Q: What surface of the target does the binder cover?

A: A mostly helical patch on a co-chaperone DjlA N-terminal domain-containing protein from Oscillatoriales, with nonpolar side chains beside acidic ones. All structures here, and all verdicts on binding, are computed rather than measured.

Q: The binder is a nanobody, and numbering runs sequentially along each chain.

Target: MSRSSIVQKAKKGMIYWAIKACSADAEYNNQEKAAVRKMAGLMGVSEQIVEEIEAVIIEEQKLKEKRNALVYDSTVLWE

Starting binder: DVQLQASGGGSVQAGGSLRLSCVASQNILLFFVLGWYRQVPGSQRERVALILFGEPFYAGSVEGRFTISRDNAKNSIYLQMNNLKPEDSAVYYCRAAGPESYWGQGTQVTVSS

Folding the sequences together gives this model.
């Protein structure tokens, strides 16, 4: 893996963890979305990549909610 | 392993000011998100202010009254709270987040009318 490829993955990772931190404990609002996009532009991470990362985080949240709902359903199975 | 030490809480009358401090055991430049949160017993923790990639953001209820800042040389994060209201009473927690998320122990703020 080239040095350029390693740096690009690191930049995408920074964007991912920043969005995840903003959205895990509170609403990820339009002002924060704008700040992420400004930083992504400075780092050379495209708008399409930012949108893909945001979509992944939304799907992670949905999967977590589904898992939690299923846990309550499985406690019913014990009775 | 990162430790955050929060301080500066106390009791004040409405209209008063307090300045919260949070000292990190590691270089705060390692974190993408630095923030202050608060919690009233029986409620969910609420985000009050954060620095995201160096830019400050505030909850609507505190905008214009609170200022988040940092001092990189002191590995410290601050929350200047002005024109305090009784509804600002809570335990305040600082946060530093990168790939891992770290929290301070909290400092109590009590605002009496």
């Amino acid at each position: 893996m080239s040095r350029s490829s390693i740096v690009q993955k690191a930049k995408k990772g920074m964007i991912y963890w920043a969005i995840k931190a903003c959205s895990a404990d509170a609403e990820y609002n339009n002002q924060e979305k704008a700040a992420v996009r400004k930083m992504a532009g400075l780092m050379g991470v495209s708008e399409q990549i930012v949108e893909e990362i945001e979509a992944v985080i939304i799907e992670e949240q949905k999967l977590k909610e589904k898992r939690n709902a299923l846990v309550y359903d499985s406690t019913v199975l014990w009775e | 392993d990162v430790q955050l030490q929060a301080s500066g809480g106390g009791s004040v009358q409405a209209g008063g000011s307090l300045r919260l401090s949070c000292v990190a055991s590691q270089n705060i430049l390692l974190f993408f998100v630095l923030g202050w949160y608060r919690q009233v017993p029986g409620s969910q923790r609420e985000r009050v202010a954060l620095i995201l990639f160096g830019e400050p953001f505030y909850a609507g209820s505190v905008e214009g009254r609170f200022t988040i800042s940092r001092d990189n040389a002191k590995n410290s994060i601050y929350l200047q709270m002005n024109n305090l209201k009784p509804e600002d009473s809570a335990v305040y927690y600082c946060r530093a987040a990168g790939p891992e998320s770290y929290w301070g122990q909290g400092t109590q703020v009590t605002v009496s009318s």

I'm thinking about F53S with R95P. The binder's F53, in CDR2, rests on target I15, A18 and M39. Its R95, in CDR3, hydrogen-bonds to the A21 backbone and pairs with D25. Worth it?

A: Probably not; binding is predicted to fall. The mutant has no reliable docked position, so new contacts can't be described. Losing either the ring or the charge could be responsible.

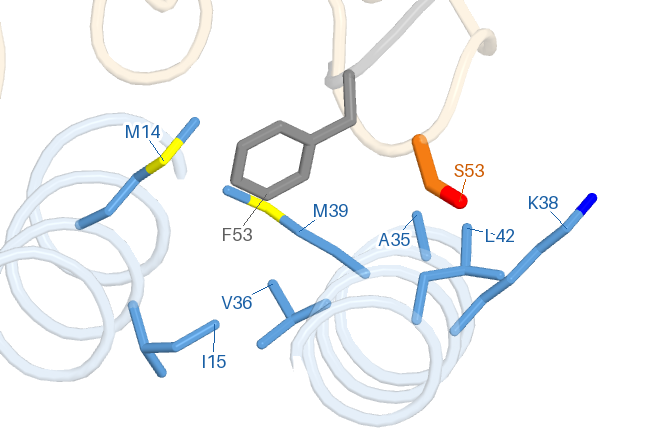
F53S near target I15, V36 and M39, with the old side chain gray, the new one orange and target residues blue. Only one of the repeated predictions is pictured each time, with dashes for its possible hydrogen bonds; the text counts only contacts that most of the models share.

Q: Binder L50, in CDR2, only grazes target C22 and E32. Does L50K strengthen the hold?

A: Yes, it is predicted to. K50 forms a salt bridge with E32 and a hydrogen bond to the E27 backbone, while binder R47 gains a salt bridge to E27. A positive charge appears to suit this acidic spot. This mutant becomes the parent sequence, the one that new mutations build on.

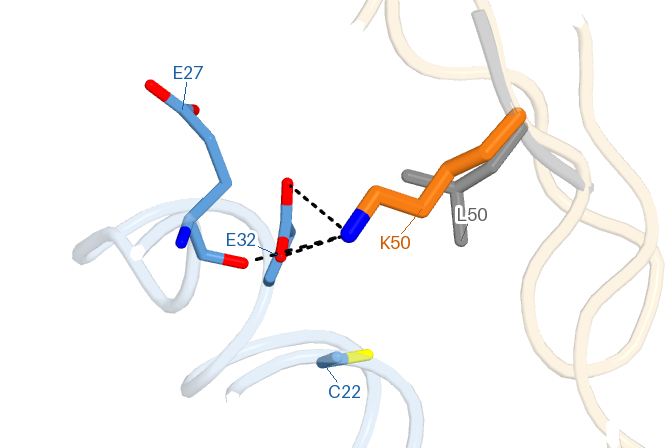
L50K with target C22, E27 and E32.

Q: Is F53I with R95N a stronger or weaker binder than the parent sequence? F53 touches target I15, A18, V36 and M39, and R95 holds A21 and D25.

A: A far weaker one, by prediction, with no trustworthy placement on the target. Keeping position 53 nonpolar is not enough in this pairing.

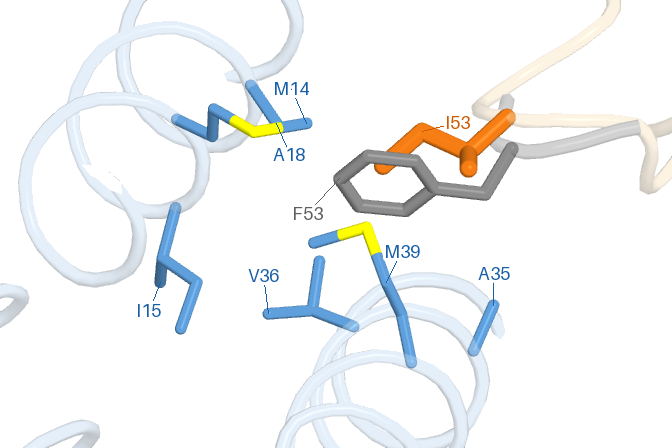
F53I near target A18, V36 and M39.

Q: Would G54T with P99Y be worth keeping? Binder G54 has no lasting target contact, and P99, in CDR3, lies against target W17.

A: Yes, predicted binding improves, and both join the parent sequence. Y99 lies against G13 and W17 and hydrogen-bonds to the A10 backbone, while T54 stays clear. The ring's longer reach is the likelier explanation, though neither mutation is tested alone.

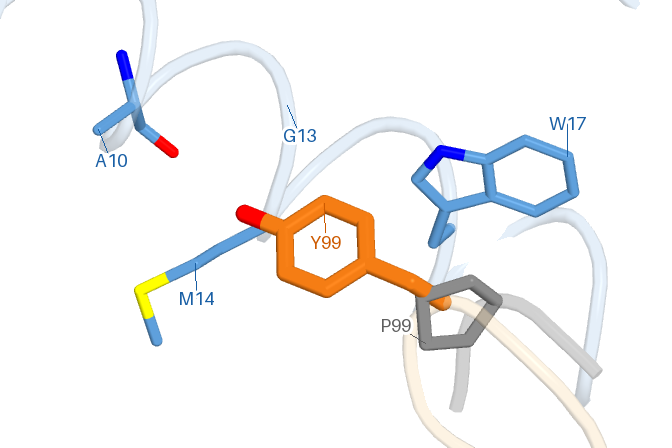
P99Y with target A10, G13 and W17.

Q: How about R95L with Y99T? Binder R95 bonds to the target's A21 backbone, and Y99 reaches A10, G13 and W17.

A: Probably not worthwhile; binding is expected to drop. L95 loses touch with the target, and T99 retains only W17. Leucine's side chain cannot donate a hydrogen bond and threonine is short, so both may contribute.

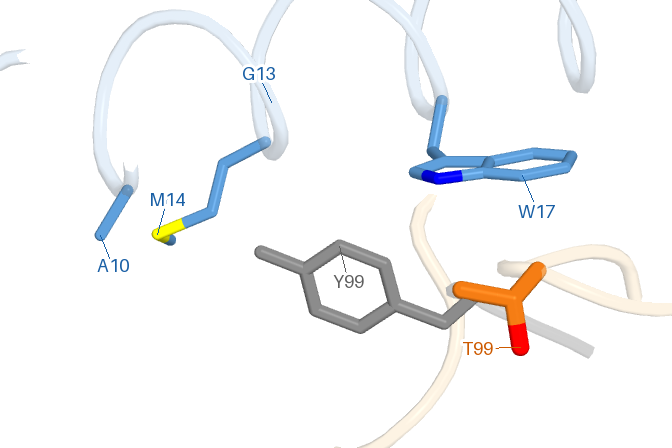
Y99T near target A10, G13 and W17.

Q: Binder F57 lies on target Q31, E32 and A35, while S101 makes no steady contact. Does F57I with S101E tighten binding?

A: Yes, in the prediction, and both are carried forward. I57 keeps Q31 and E32, and E101 just brushes A24. Binder L52 and E55 now meet A35, and E55 settles against K38. The smaller residue at 57 may let its neighbours move in.

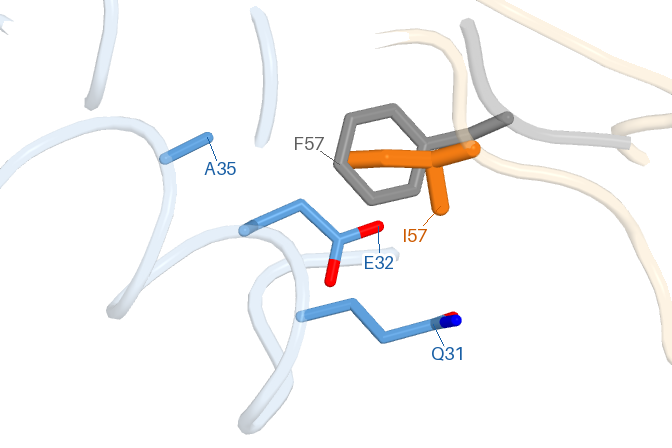
F57I with target Q31, E32 and A35.

Q: Stronger or weaker with R95N and E101F? Binder R95 engages target A21 and D25, and E101 skims A24.

A: Much weaker, as modelled. F101 reaches A21, but N95 makes no lasting contact, and binder K50 loses its bond to the E27 backbone. Asparagine is probably too short to stand in for arginine, though F101 could also be disruptive.

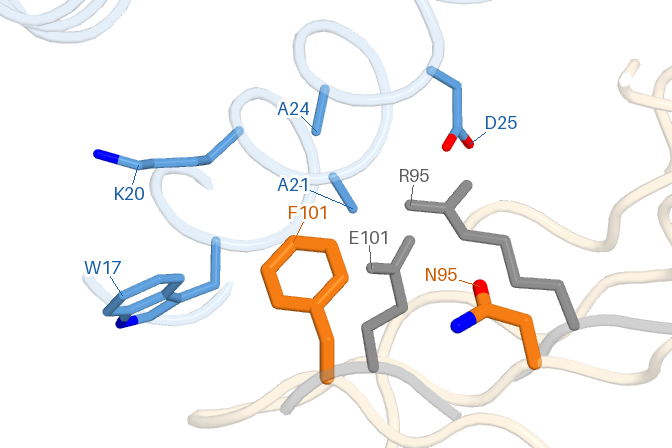
E101F and R95N near target A21, A24 and D25.

Q: If P56A, Y58P and E100A were adopted, would they help? Of these binder residues, only Y58 touches the target, faintly, at Q31.

A: Not especially; predicted binding barely changes, so the parent sequence stays. None of the new residues holds the target, which may explain the tolerance. Elsewhere, binder F32 loses its contacts while F31 and V33 gain some, perhaps compensating.

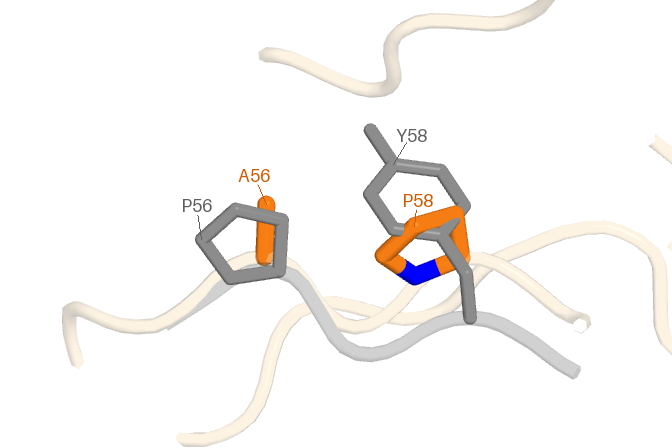
Y58P and P56A, with no target residue close enough to draw.

Q: Are L29S, L30S and L52F worth it together? Binder L29 and L30, in CDR1, stay off the target. L52, in CDR2, meets target C22, E32 and A35.

A: Probably, yes. A gain is predicted, and all three enter the parent sequence. F52 keeps those contacts and adds A18 and V36, and K50 gains a bond to the C22 backbone, although R95 loses its salt bridge to D25. The serines make no contact, so the ring likely helps by filling the space between helices.

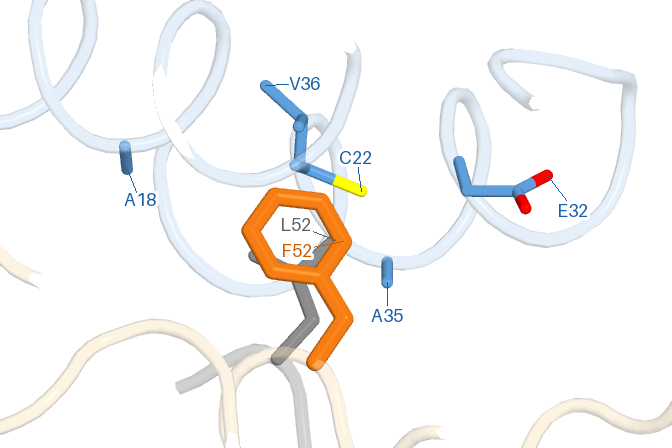
L52F among target A18, C22, E32, A35 and V36.

Q: Does K50T with Y99Q strengthen the grip? Binder K50 bonds to the backbone of target C22 and E27 and pairs with D25 and E32. Y99 now touches just W17.

A: No, computed binding gets far weaker. Q99 still meets W17, but T50 contacts nothing steadily, and R47 loses its salt bridge to E27. Given the gain from L50K alone, removing the lysine is the likely main cost.

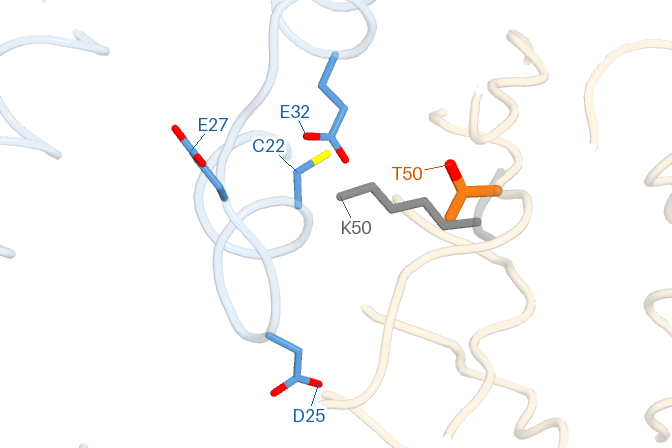
K50T near target C22, D25, E27 and E32.

Q: Which describes F32V with I57K, stronger or weaker? Binder F32, in CDR1, covers target M14, W17 and A18, and I57 sits on Q31 and E32.

A: Far weaker, the prediction says. K57 makes salt bridges with E27 and E32, yet V32 keeps only A18. Either the lost nonpolar coverage outweighs the new charge pairs, or another cation crowds R47 and K50.

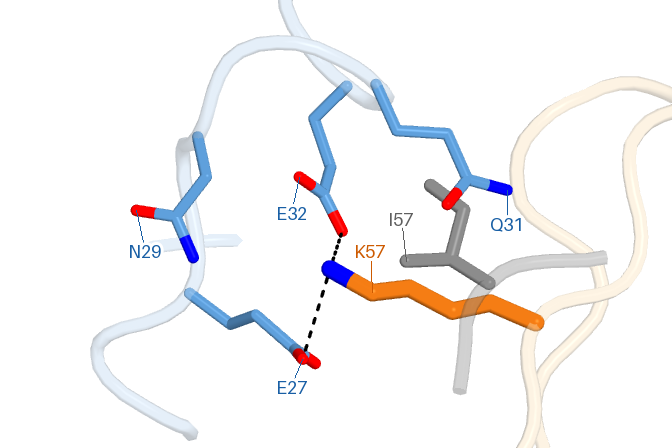
I57K with target E27, Q31 and E32.

Q: Would F52L with I57E be worth adopting? Binder F52 spans target A18, C22, E32, A35 and V36, with I57 on Q31 and E32.

A: No, predicted binding declines sharply. L52 gives up A18 and V36. E57 hydrogen-bonds to N29 but brings its negative charge close to E32. Poorer filling and repulsion are both plausible causes.

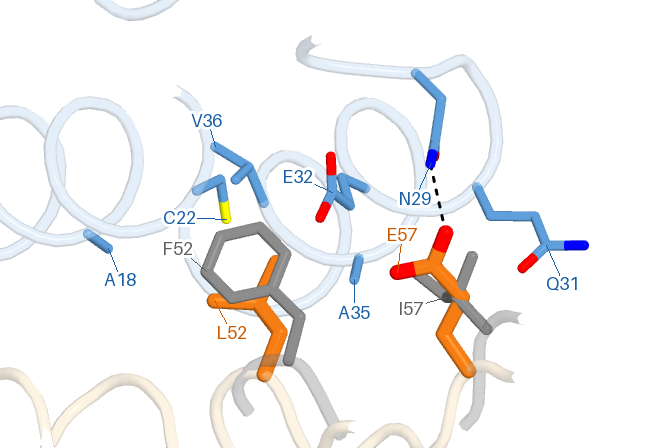
F52L and I57E near target A18, N29, E32 and V36.

Q: I'm considering F32L with Y99F. Binder F32 lies over target M14, W17 and A18, and Y99 against W17. Worth it?

A: Probably not; a large loss is predicted. Both replacements keep the same partners, so their contacts don't explain it. Elsewhere, binder V33 and K50 lose contacts with C22 and R47 with D25, while R95 regains its D25 salt bridge.

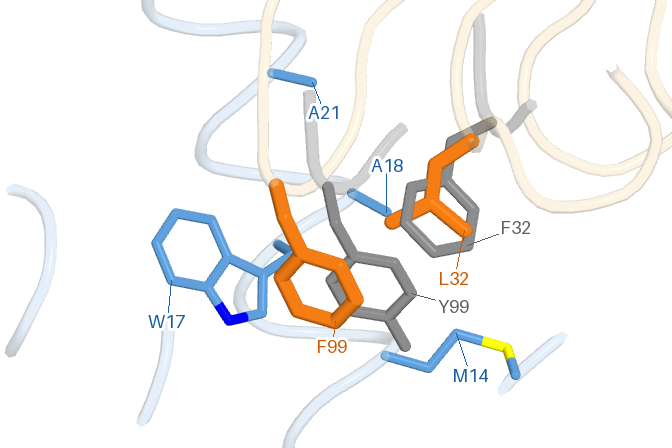
F32L and Y99F with target M14, W17 and A18.

Q: Do F53R, Y99Q and E101D strengthen binding? Binder F53 touches target A18, V36 and M39, Y99 touches W17, and E101 grazes A24.

A: No, it is expected to weaken greatly. Q99 and D101 keep the same partners, but R53 retains only M39. A charged group probably fits this nonpolar patch poorly.

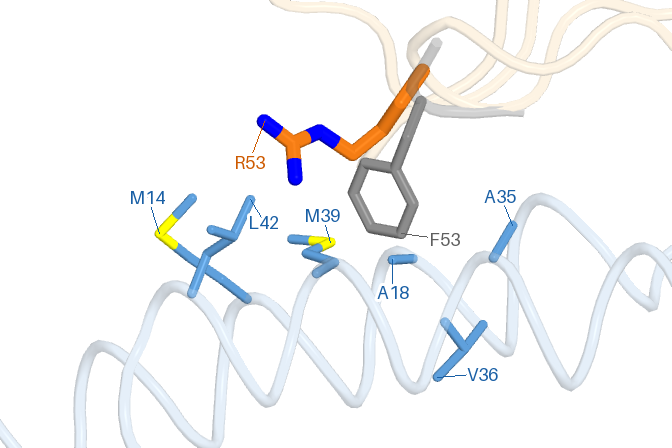
F53R near target A18, V36 and M39.

Q: Stronger or weaker with F32W, F53L and R95G? Binder F32 covers target M14, W17 and A18, F53 covers A18, V36 and M39, and R95 bonds to A21.

A: Predicted to be much weaker. W32 adds A21, but L53 trades A18 and V36 for A35, and G95 loses the hydrogen bond. Those losses may swamp anything the larger ring offers.

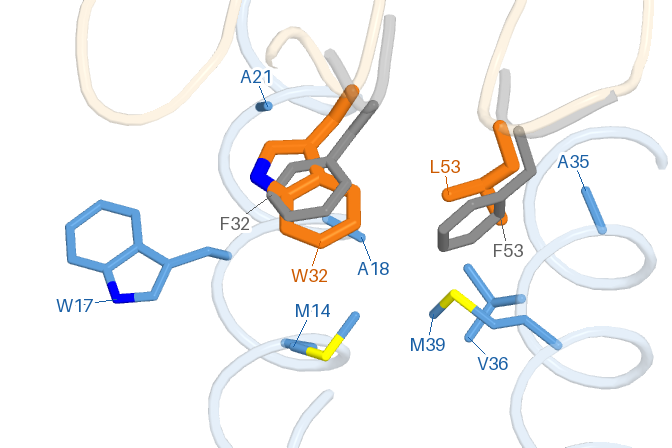
F32W and F53L with target W17, A18, A21, A35 and M39.

Q: Would F53Y, R95F and Y99R be worth keeping? In the binder, F53 meets target A18, V36 and M39, R95 the A21 backbone, and Y99 W17.

A: No, modelled binding falls steeply. Y53 keeps only M39, F95 lies against A24 and D25 without the hydrogen bond, and R99 stays on W17. Even an added hydroxyl may be unwelcome at 53, though the three effects can't be separated.

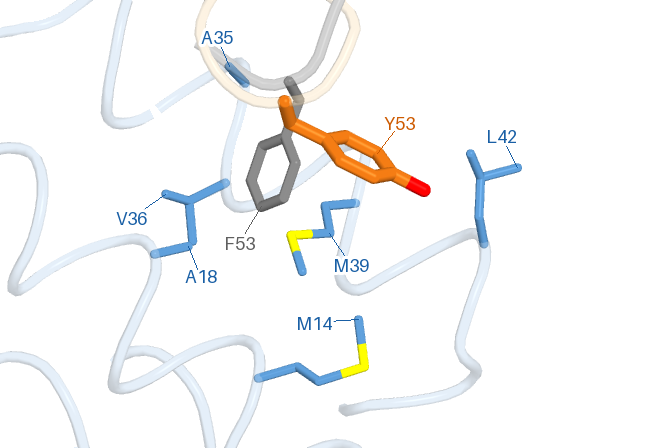
F53Y near target A18, V36 and M39.

Q: Which design is best overall?

A: The one carrying L29S, L30S, L50K, L52F, G54T, F57I, P99Y and S101E. It is predicted to bind far better than the start, with a confidently modelled interface.

Final binder: DVQLQASGGGSVQAGGSLRLSCVASQNISSFFVLGWYRQVPGSQRERVAKIFFTEPIYAGSVEGRFTISRDNAKNSIYLQMNNLKPEDSAVYYCRAAGYEEYWGQGTQVTVSS

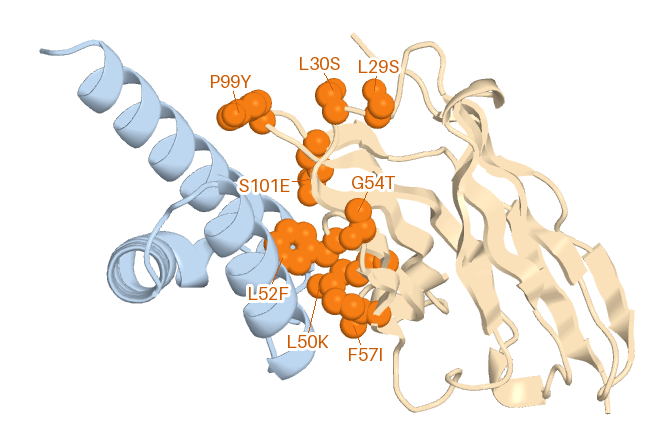
The final complex, target pale blue and binder pale orange, with side chains that differ from the start as orange spheres.

Q: What does this target want from a binder?

A: The predictions favor positive and polar groups at the acidic patch of target D25, E27 and E32. Binder K50, the only mutation tested alone, works there beside framework R47 and Y37, which hydrogen-bonds to D25. Nearby, R95 bonds to the A21 backbone, and E55 pairs with K38 on the other helix.

On the nonpolar face, they favor aromatic binder residues: F32 over target M14, W17 and A18, F52 between the helices, F53 against A18, V36 and M39, and Y99 on W17. A compact nonpolar residue appears to suit position 57.

They argue against shrinking those rings, putting polar groups at 53 or either charge at 57, and replacing K50 or R95. Each warning comes from combined mutations, so the blame on any single position remains an inference.